# An antibody Fv against a Bradyrhizobium GIY-YIG domain protein

An arginine sits where a helix of the target gives way to a loop, with hydrophobic side chains on either side. The target is a GIY-YIG domain-containing protein from Bradyrhizobium, and the binder is an antibody Fv. All structures and outcomes here are computed predictions, plausible but not verified by experiment.

Target: MRGEPKAVKAKFGQLIRSPMVQFPNAGERLDVPRLQGVYIIYDPKGRVAHVGRTVRGKRGLHQRLSNHMQGKSSFVAKALDGKGSVLRGRYKYRFIEIKGNRLRAFLEAFAIGQLCPDHIGDGALLSE

Starting binder: VH: QVQLLESGAELARPGASVKLSCKASGYTSSEYFIQWVRQRPGQGLEWIGAIHMQFLFTRYSQKFKGKATLTADTSSSTASMQLSSLASEDSAVYYCARQQGNDDYWGQGTSVTVSS VL: DIQMTQSPSSLSASLGGKVTITCKANQDIRKYVAWYQHKPGKGPRLLIYYSKRLQSGISSRFSGSGSGRDYSFSISNLEPEDAATYYCLQTYGDTSTFGGGTKLEIK

Predicted starting complex, target first:
Amino acid sequence: MRGEPKAVKAKFGQLIRSPMVQFPNAGERLDVPRLQGVYIIYDPKGRVAHVGRTVRGKRGLHQRLSNHMQGKSSFVAKALDGKGSVLRGRYKYRFIEIKGNRLRAFLEAFAIGQLCPDHIGDGALLSE
Amino acid sequence: QVQLLESGAELARPGASVKLSCKASGYTSSEYFIQWVRQRPGQGLEWIGAIHMQFLFTRYSQKFKGKATLTADTSSSTASMQLSSLASEDSAVYYCARQQGNDDYWGQGTSVTVSS
Amino acid sequence: DIQMTQSPSSLSASLGGKVTITCKANQDIRKYVAWYQHKPGKGPRLLIYYSKRLQSGISSRFSGSGSGRDYSFSISNLEPEDAATYYCLQTYGDTSTFGGGTKLEIK
């Protein structure tokens, strides 16, 4: 049926309209909800560095973005030489809450295709 | 350096239309919104709408639906706002802005005067 | 559109004093509030974003707080150049909304 492609496109419009927030400086707390969702990371020049989603973590977006800052991700390993601290005070992110696993996966794949991030994770590509 | 340069002042008669432009320079990425804000004499700031420079999605405040039409030319980094069916209450200074997160880039403002 | 109710509409205060301005949204806006200073003949200037984050280059005399629907903005140690109109702006919704503004005069 036609509902899912339209829902994905609508959520993408909401995602790119969602507020953009700079990663916290050293010593500051990451202030994002513990909700499931999809997120975009931007480099200091405003280019899209990474698009990702939460999968099963109890703390959702907070855990996922914290992992990036701690160097515990493929994105940071490959794009930032494992130095998650480079994100602090320099990179920006935005996100939206998406409760359903299926819609999160489709939105992430759609956003990757639309934004063409510099880093592409192993599990995110529909074209695989 | 990011800069927003707006078109010049406009004089118009009631019922006419005007088109304001806002040229962005200083960055290569087009993944951002240009927003439009006005201030009538003696009044506060009013948010009009926004347009995404890459995907051309538009958002309008309810008050300005039918009054304002936002367009953009991605290749020239120029956003435009057309104001239609002008009335005296549309006399104002109009700003374009690139405002998201801690970005804070504003045009210089364009005066629109509607008089008979 | 999300509504923002800003108060007071005007303030008069003495040099060296402190003022506080509030904004209330008609729904939870999850700290997506910015505070702007606007002076005659100039464009608006961002002071605070994401409820409490100070913009680069802005004095720490400016501060913000709040969550949910209720947000506050304060200026301490008032200086003559603080005379301006101040606005909150919600950026949570599909559309953004300014508060009505607060005109601050320095005695």

Numbering runs sequentially along each chain rather than following an antibody scheme. Each step is compared with the reference, the best design so far.

## Step 1: light 31

If the binder takes arginine in place of light Lys31, it is predicted to bind more strongly. Both side chains form a salt bridge from CDR-L1 to target Asp31. Nearby, light Arg30 gains a salt bridge to target Glu97, and light Tyr32 and Tyr50 engage target Phe95, while a few other contacts lapse. Arginine's longer reach may seat the loop better against this strand. The mutant becomes the reference.

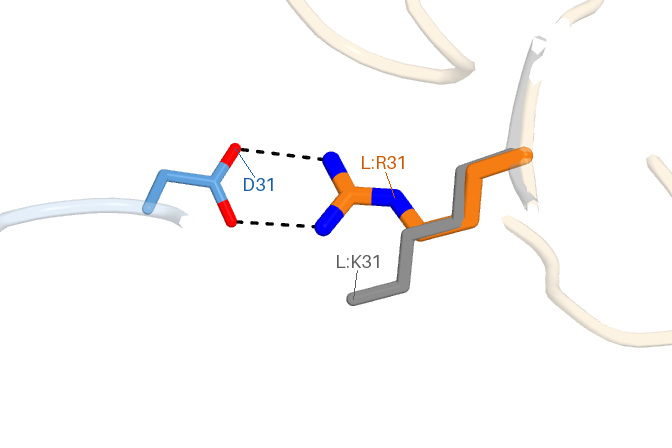
Arginine in place of light Lys31 beside target Asp31, with the old binder overlaid on the new pose (old side chain gray, new orange, target blue). Only one of the repeated predictions is pictured each time, with dashes for its possible hydrogen bonds; only those that persist from model to model count as bonds in the text.

## Step 2: heavy 30

Introduced into the reference, threonine in place of heavy Ser30 produces a predicted loss in binding. Neither residue makes steady contact with the target, so the contacts do not explain the loss. Serine stays.

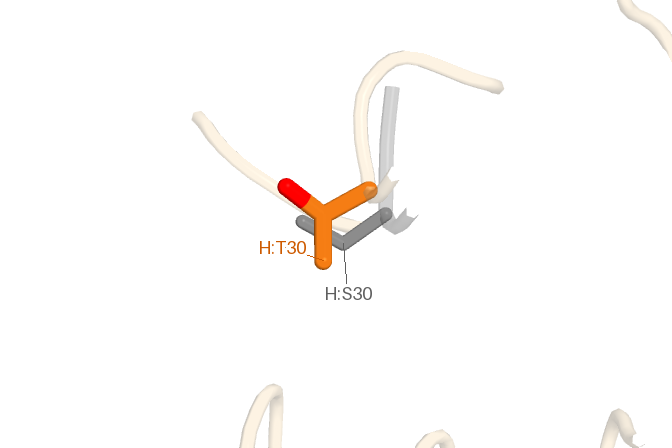
Threonine in place of heavy Ser30, with no target residue close enough to draw.

## Step 3: light 96

With tyrosine in place of light Ser96, predicted affinity drops sharply. The serine, in CDR-L3, hydrogen-bonds to target Arg17, whereas the mutant cannot be placed on the target with confidence. A ring probably crowds a space suited to a small hydroxyl. Serine stays.

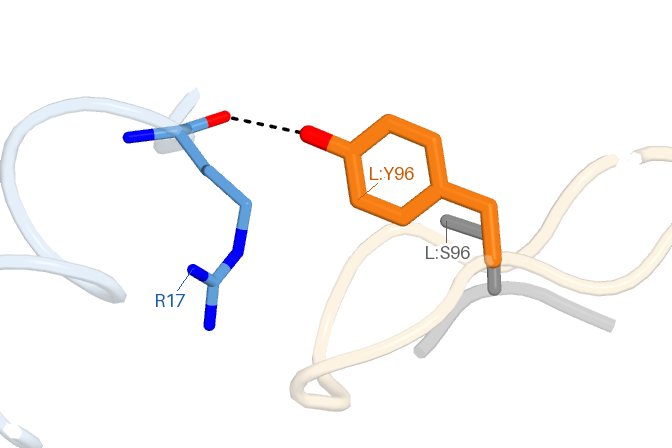
Tyrosine in place of light Ser96, with target Arg17.

## Step 4: light 31

If histidine is put in place of light Arg31, the binder is expected to bind far less strongly. The salt bridge to target Asp31 dwindles to a glancing contact, and the bonds to target Glu97 and Phe95 gained in step 1 disappear. Histidine is shorter and mostly neutral, likely a poor partner for this carboxylate. Arginine stays.

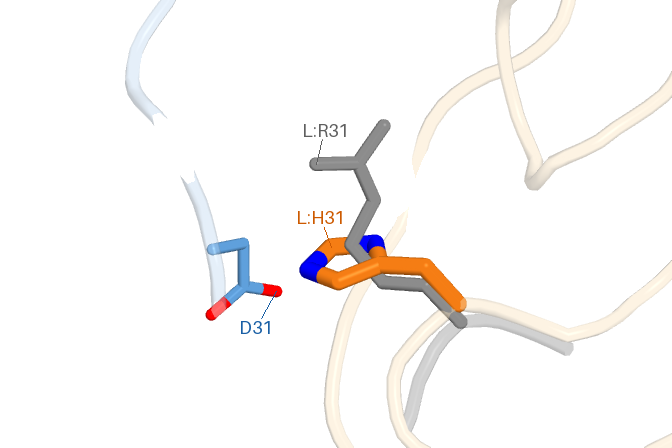
Histidine in place of light Arg31 beside target Asp31, with the old binder overlaid on the new pose.

## Step 5: light 94

Tryptophan in place of light Asp94 produces a large predicted loss in binding. The aspartate only brushes target Arg17, yet the mutant has no reliable pose. The indole may be too bulky for CDR-L3, or the negative charge near the arginine may matter. Aspartate stays.

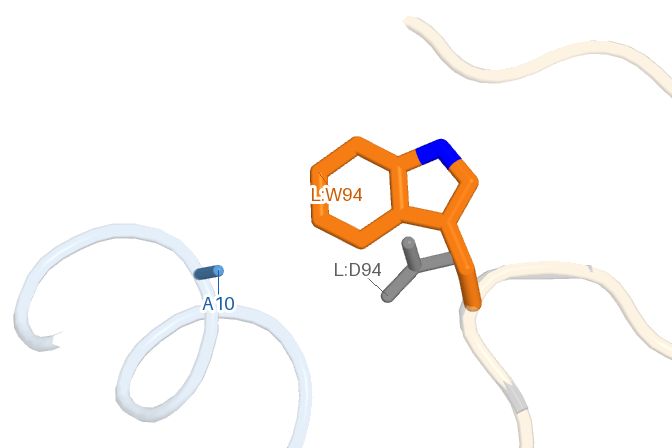
Tryptophan in place of light Asp94, overlaid on the earlier pose, with target Ala10.

## Step 6: light 50

With asparagine in place of light Tyr50, computed affinity falls steeply. The tyrosine, in CDR-L2, rests against target Pro19 and Phe95, and without it the complex becomes uncertain. A small amide probably cannot cover these nonpolar rings. Tyrosine stays.

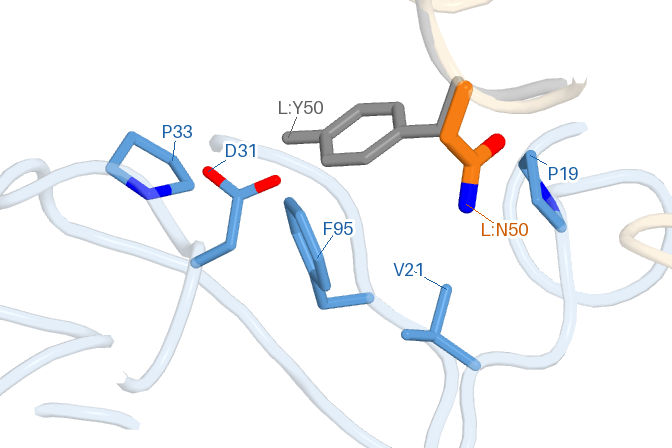
Asparagine in place of light Tyr50, overlaid on the earlier pose, with target Pro19, Val21, Asp31, Pro33 and Phe95.

## Step 7: heavy 31

If the binder carries isoleucine in place of heavy Glu31, it is predicted to bind much less strongly. The glutamate, in CDR-H1, lies against target Tyr42 and hydrogen-bonds to it. Isoleucine cannot make that bond, which may be part of why no convincing pose emerges. Glutamate stays.

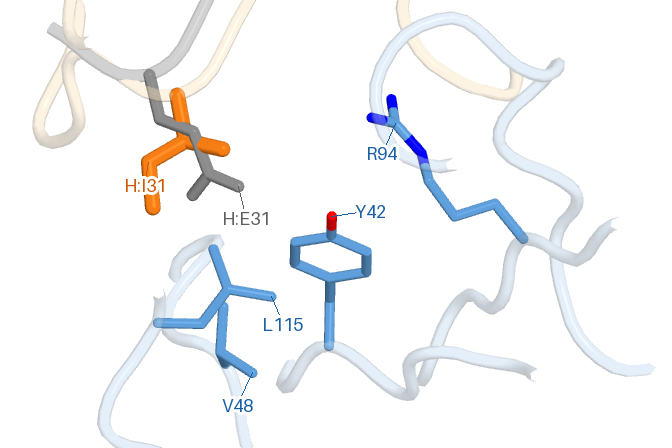
Isoleucine in place of heavy Glu31, with target Tyr42, Val48, Arg94 and Leu115.

## Step 8: light 50

Introduced into the reference, arginine in place of light Tyr50 causes a large loss in modelled binding. As with asparagine, no dependable pose replaces the tyrosine's contacts with target Pro19 and Phe95. Together the two results suggest that this patch prefers an aromatic face to a polar or charged group. Tyrosine stays.

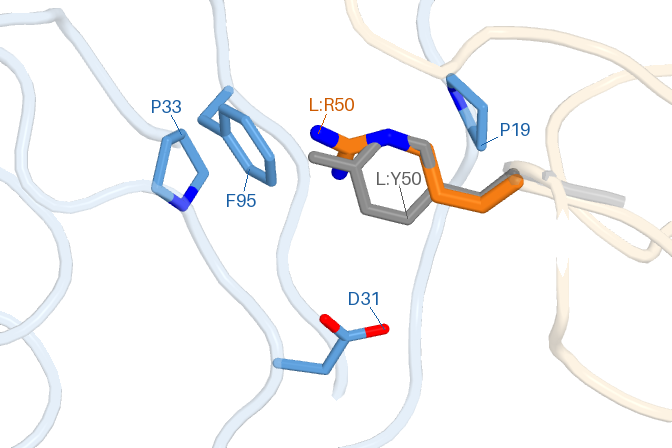
Arginine in place of light Tyr50, overlaid on the earlier pose, with target Pro19, Asp31, Pro33 and Phe95.

## Step 9: heavy 57

With leucine in place of heavy Phe57, predicted affinity goes up. The phenylalanine, in CDR-H2, lies against target Phe12 and Ile16 on the helix, while leucine merely grazes Ile16. Thinner contact does not explain a gain, though a smaller hydrophobic residue may fit with less strain. The mutant becomes the reference.

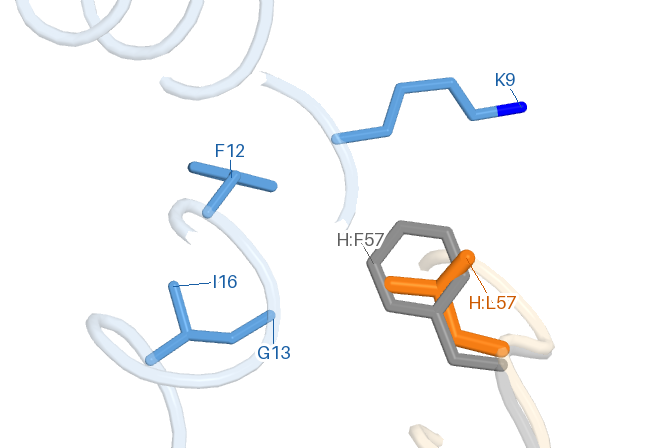
Leucine in place of heavy Phe57, with target Lys9, Phe12, Gly13 and Ile16.

## Step 10: heavy 52

If phenylalanine goes in place of heavy His52, the binder is expected to bind far more weakly. Histidine touches target Ile16, and the larger ring also reaches Gly13 and Arg17. However, heavy Phe33 loses target Ile16, and the backbone of light Thr91 loses its hydrogen bond to target Arg17. The added bulk seems to disturb its neighbours. Histidine stays.

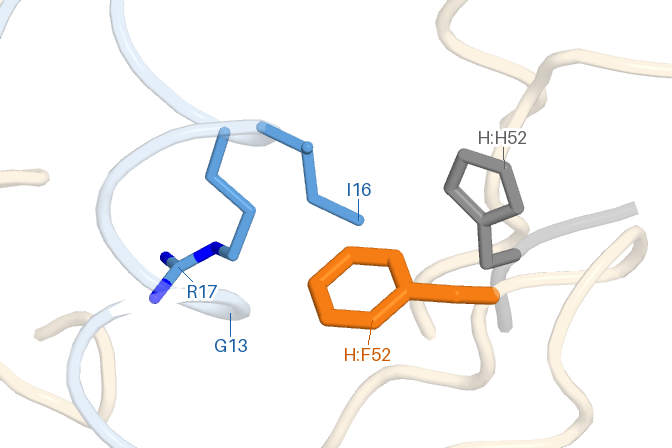
Phenylalanine in place of heavy His52, with target Gly13, Ile16 and Arg17.

## Step 11: light 96

Glutamine in place of light Ser96 brings a large predicted loss in binding. The serine's hydrogen bond to target Arg17 goes, along with those from the backbones of light Thr91 and Gly93, and glutamine finds no steady partner. A new salt bridge from light Asp94 to that arginine does not compensate. Like step 3, this suggests room for only a small residue. Serine stays.

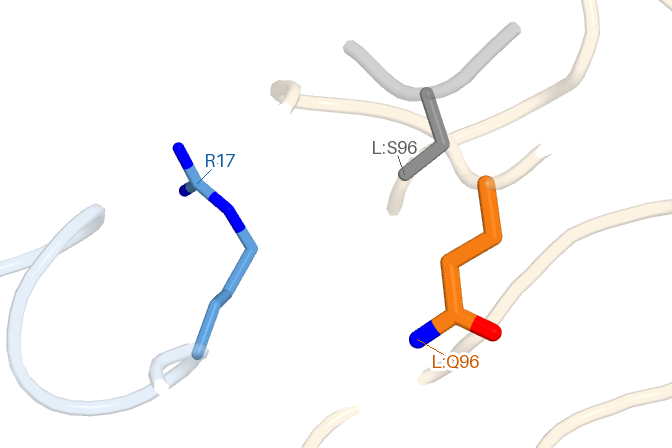
Glutamine in place of light Ser96, with target Arg17.

## Step 12: light 53

With tyrosine in place of light Arg53, computed affinity rises. In the reference, this CDR-L2 arginine forms a salt bridge to target Asp31. Tyrosine hydrogen-bonds to the aspartate instead, and lays its ring against it and target Val21, which plausibly suits this mixed surface. Across the interface, heavy Leu57 settles onto target Lys9 and Phe12, and heavy Arg59 bonds to the backbone of target Ala10, although light Tyr50 leaves target Phe95. The mutant becomes the reference.

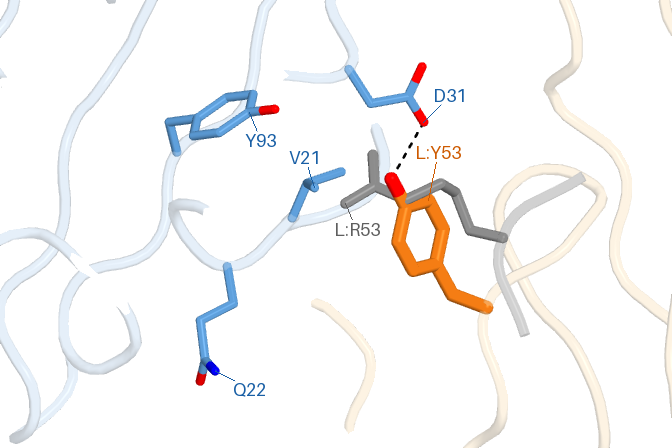
Tyrosine in place of light Arg53, with target Val21, Gln22, Asp31 and Tyr93.

## Step 13: light 53

If the binder has isoleucine in place of light Tyr53, it is predicted to bind far less strongly. Isoleucine keeps target Val21 but loses Asp31, and the heavy-chain contacts gained in step 12 vanish. Hydrophobic contact alone appears insufficient. Tyrosine stays.

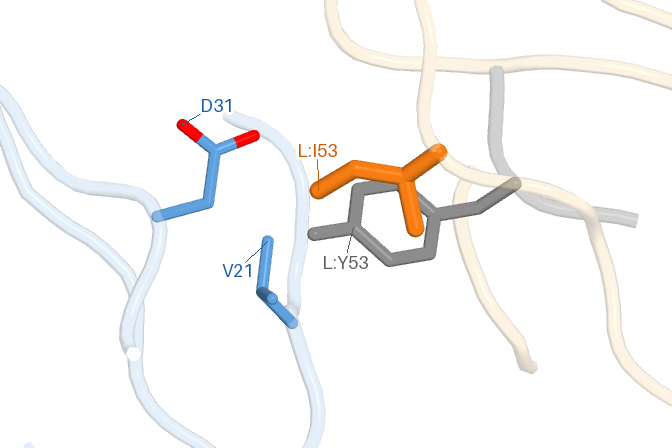
Isoleucine in place of light Tyr53, with target Val21 and Asp31.

## Step 14: light 53

Introduced into the reference, lysine in place of light Tyr53 produces a predicted loss in binding. Lysine touches both target Val21 and Asp31 and forms a salt bridge with the latter, yet the same heavy-chain contacts are lost. A flexible side chain may hold the pose less well than a ring. Tyrosine stays.

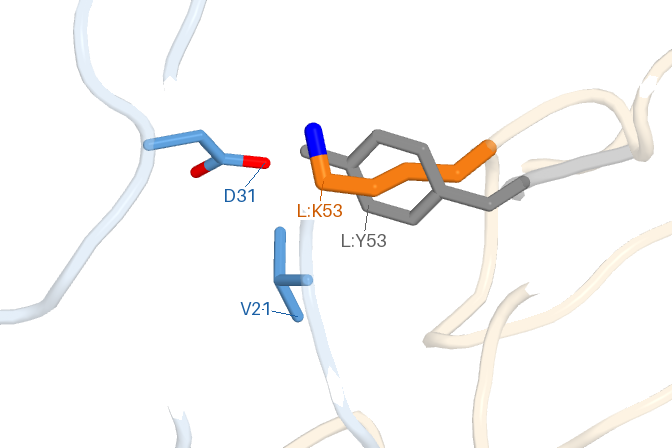
Lysine in place of light Tyr53, with target Val21 and Asp31.

## Step 15: light 53

With asparagine in place of light Tyr53, modelled affinity goes down. The hydrogen bond to target Asp31 survives, but the contact with Val21 goes, as do those heavy-chain contacts. The loss is milder than with isoleucine, hinting that a polar bond to the aspartate matters more than covering the valine. Tyrosine stays.

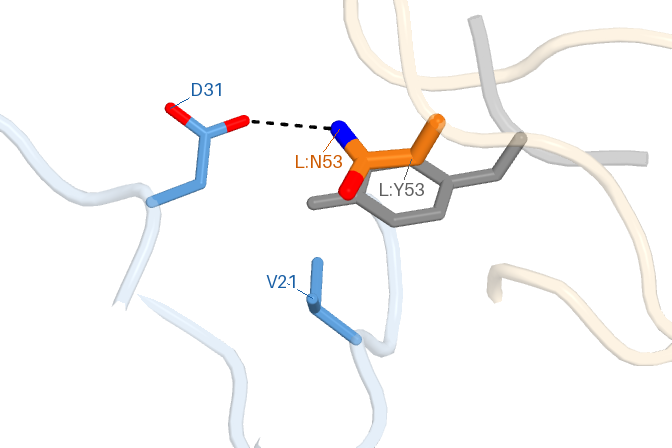
Asparagine in place of light Tyr53, with target Val21 and Asp31.

## The resulting design

The best design, from step 12, carries arginine in place of light Lys31, leucine in place of heavy Phe57 and tyrosine in place of light Arg53. It is predicted to bind far more strongly than the starting binder, with a confidently modelled interface.

Final binder: VH: QVQLLESGAELARPGASVKLSCKASGYTSSEYFIQWVRQRPGQGLEWIGAIHMQFLLTRYSQKFKGKATLTADTSSSTASMQLSSLASEDSAVYYCARQQGNDDYWGQGTSVTVSS VL: DIQMTQSPSSLSASLGGKVTITCKANQDIRRYVAWYQHKPGKGPRLLIYYSKYLQSGISSRFSGSGSGRDYSFSISNLEPEDAATYYCLQTYGDTSTFGGGTKLEIK

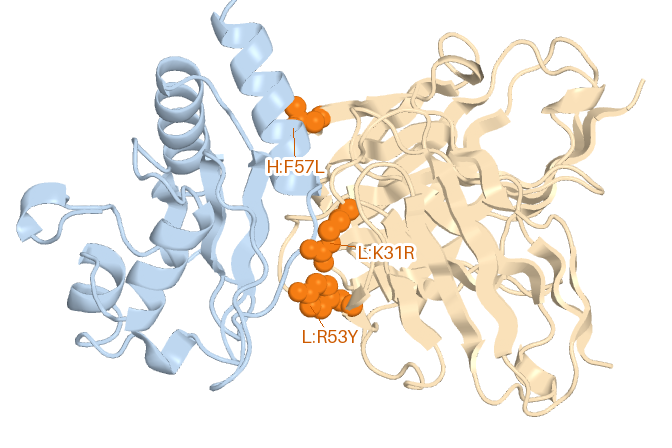
The whole final complex, with the target pale blue, the binder pale orange and the mutated side chains as orange spheres.

## What this target wants

Around target Arg17, the predictions favor a small serine at light 96, supported by backbone hydrogen bonds from light Thr91, Gly93 and Thr95. Along the helix bearing target Phe12 and Ile16, they favor leucine at heavy 57 and histidine at heavy 52. Heavy Phe33 and Phe55 add hydrophobic contact there, though neither is varied.

At target Asp31, they favor arginine at light 31 and tyrosine at light 53, which supplies both a hydrogen bond and a ring over target Val21. Light 50 is best kept aromatic against target Pro19.

They disfavor extra bulk at light 94, light 96 and heavy 52, nonaromatic polar residues at light 50, histidine at light 31 and isoleucine at light 53. They also favor retaining heavy Ser30 and Glu31, although neither makes a steady contact in the final model.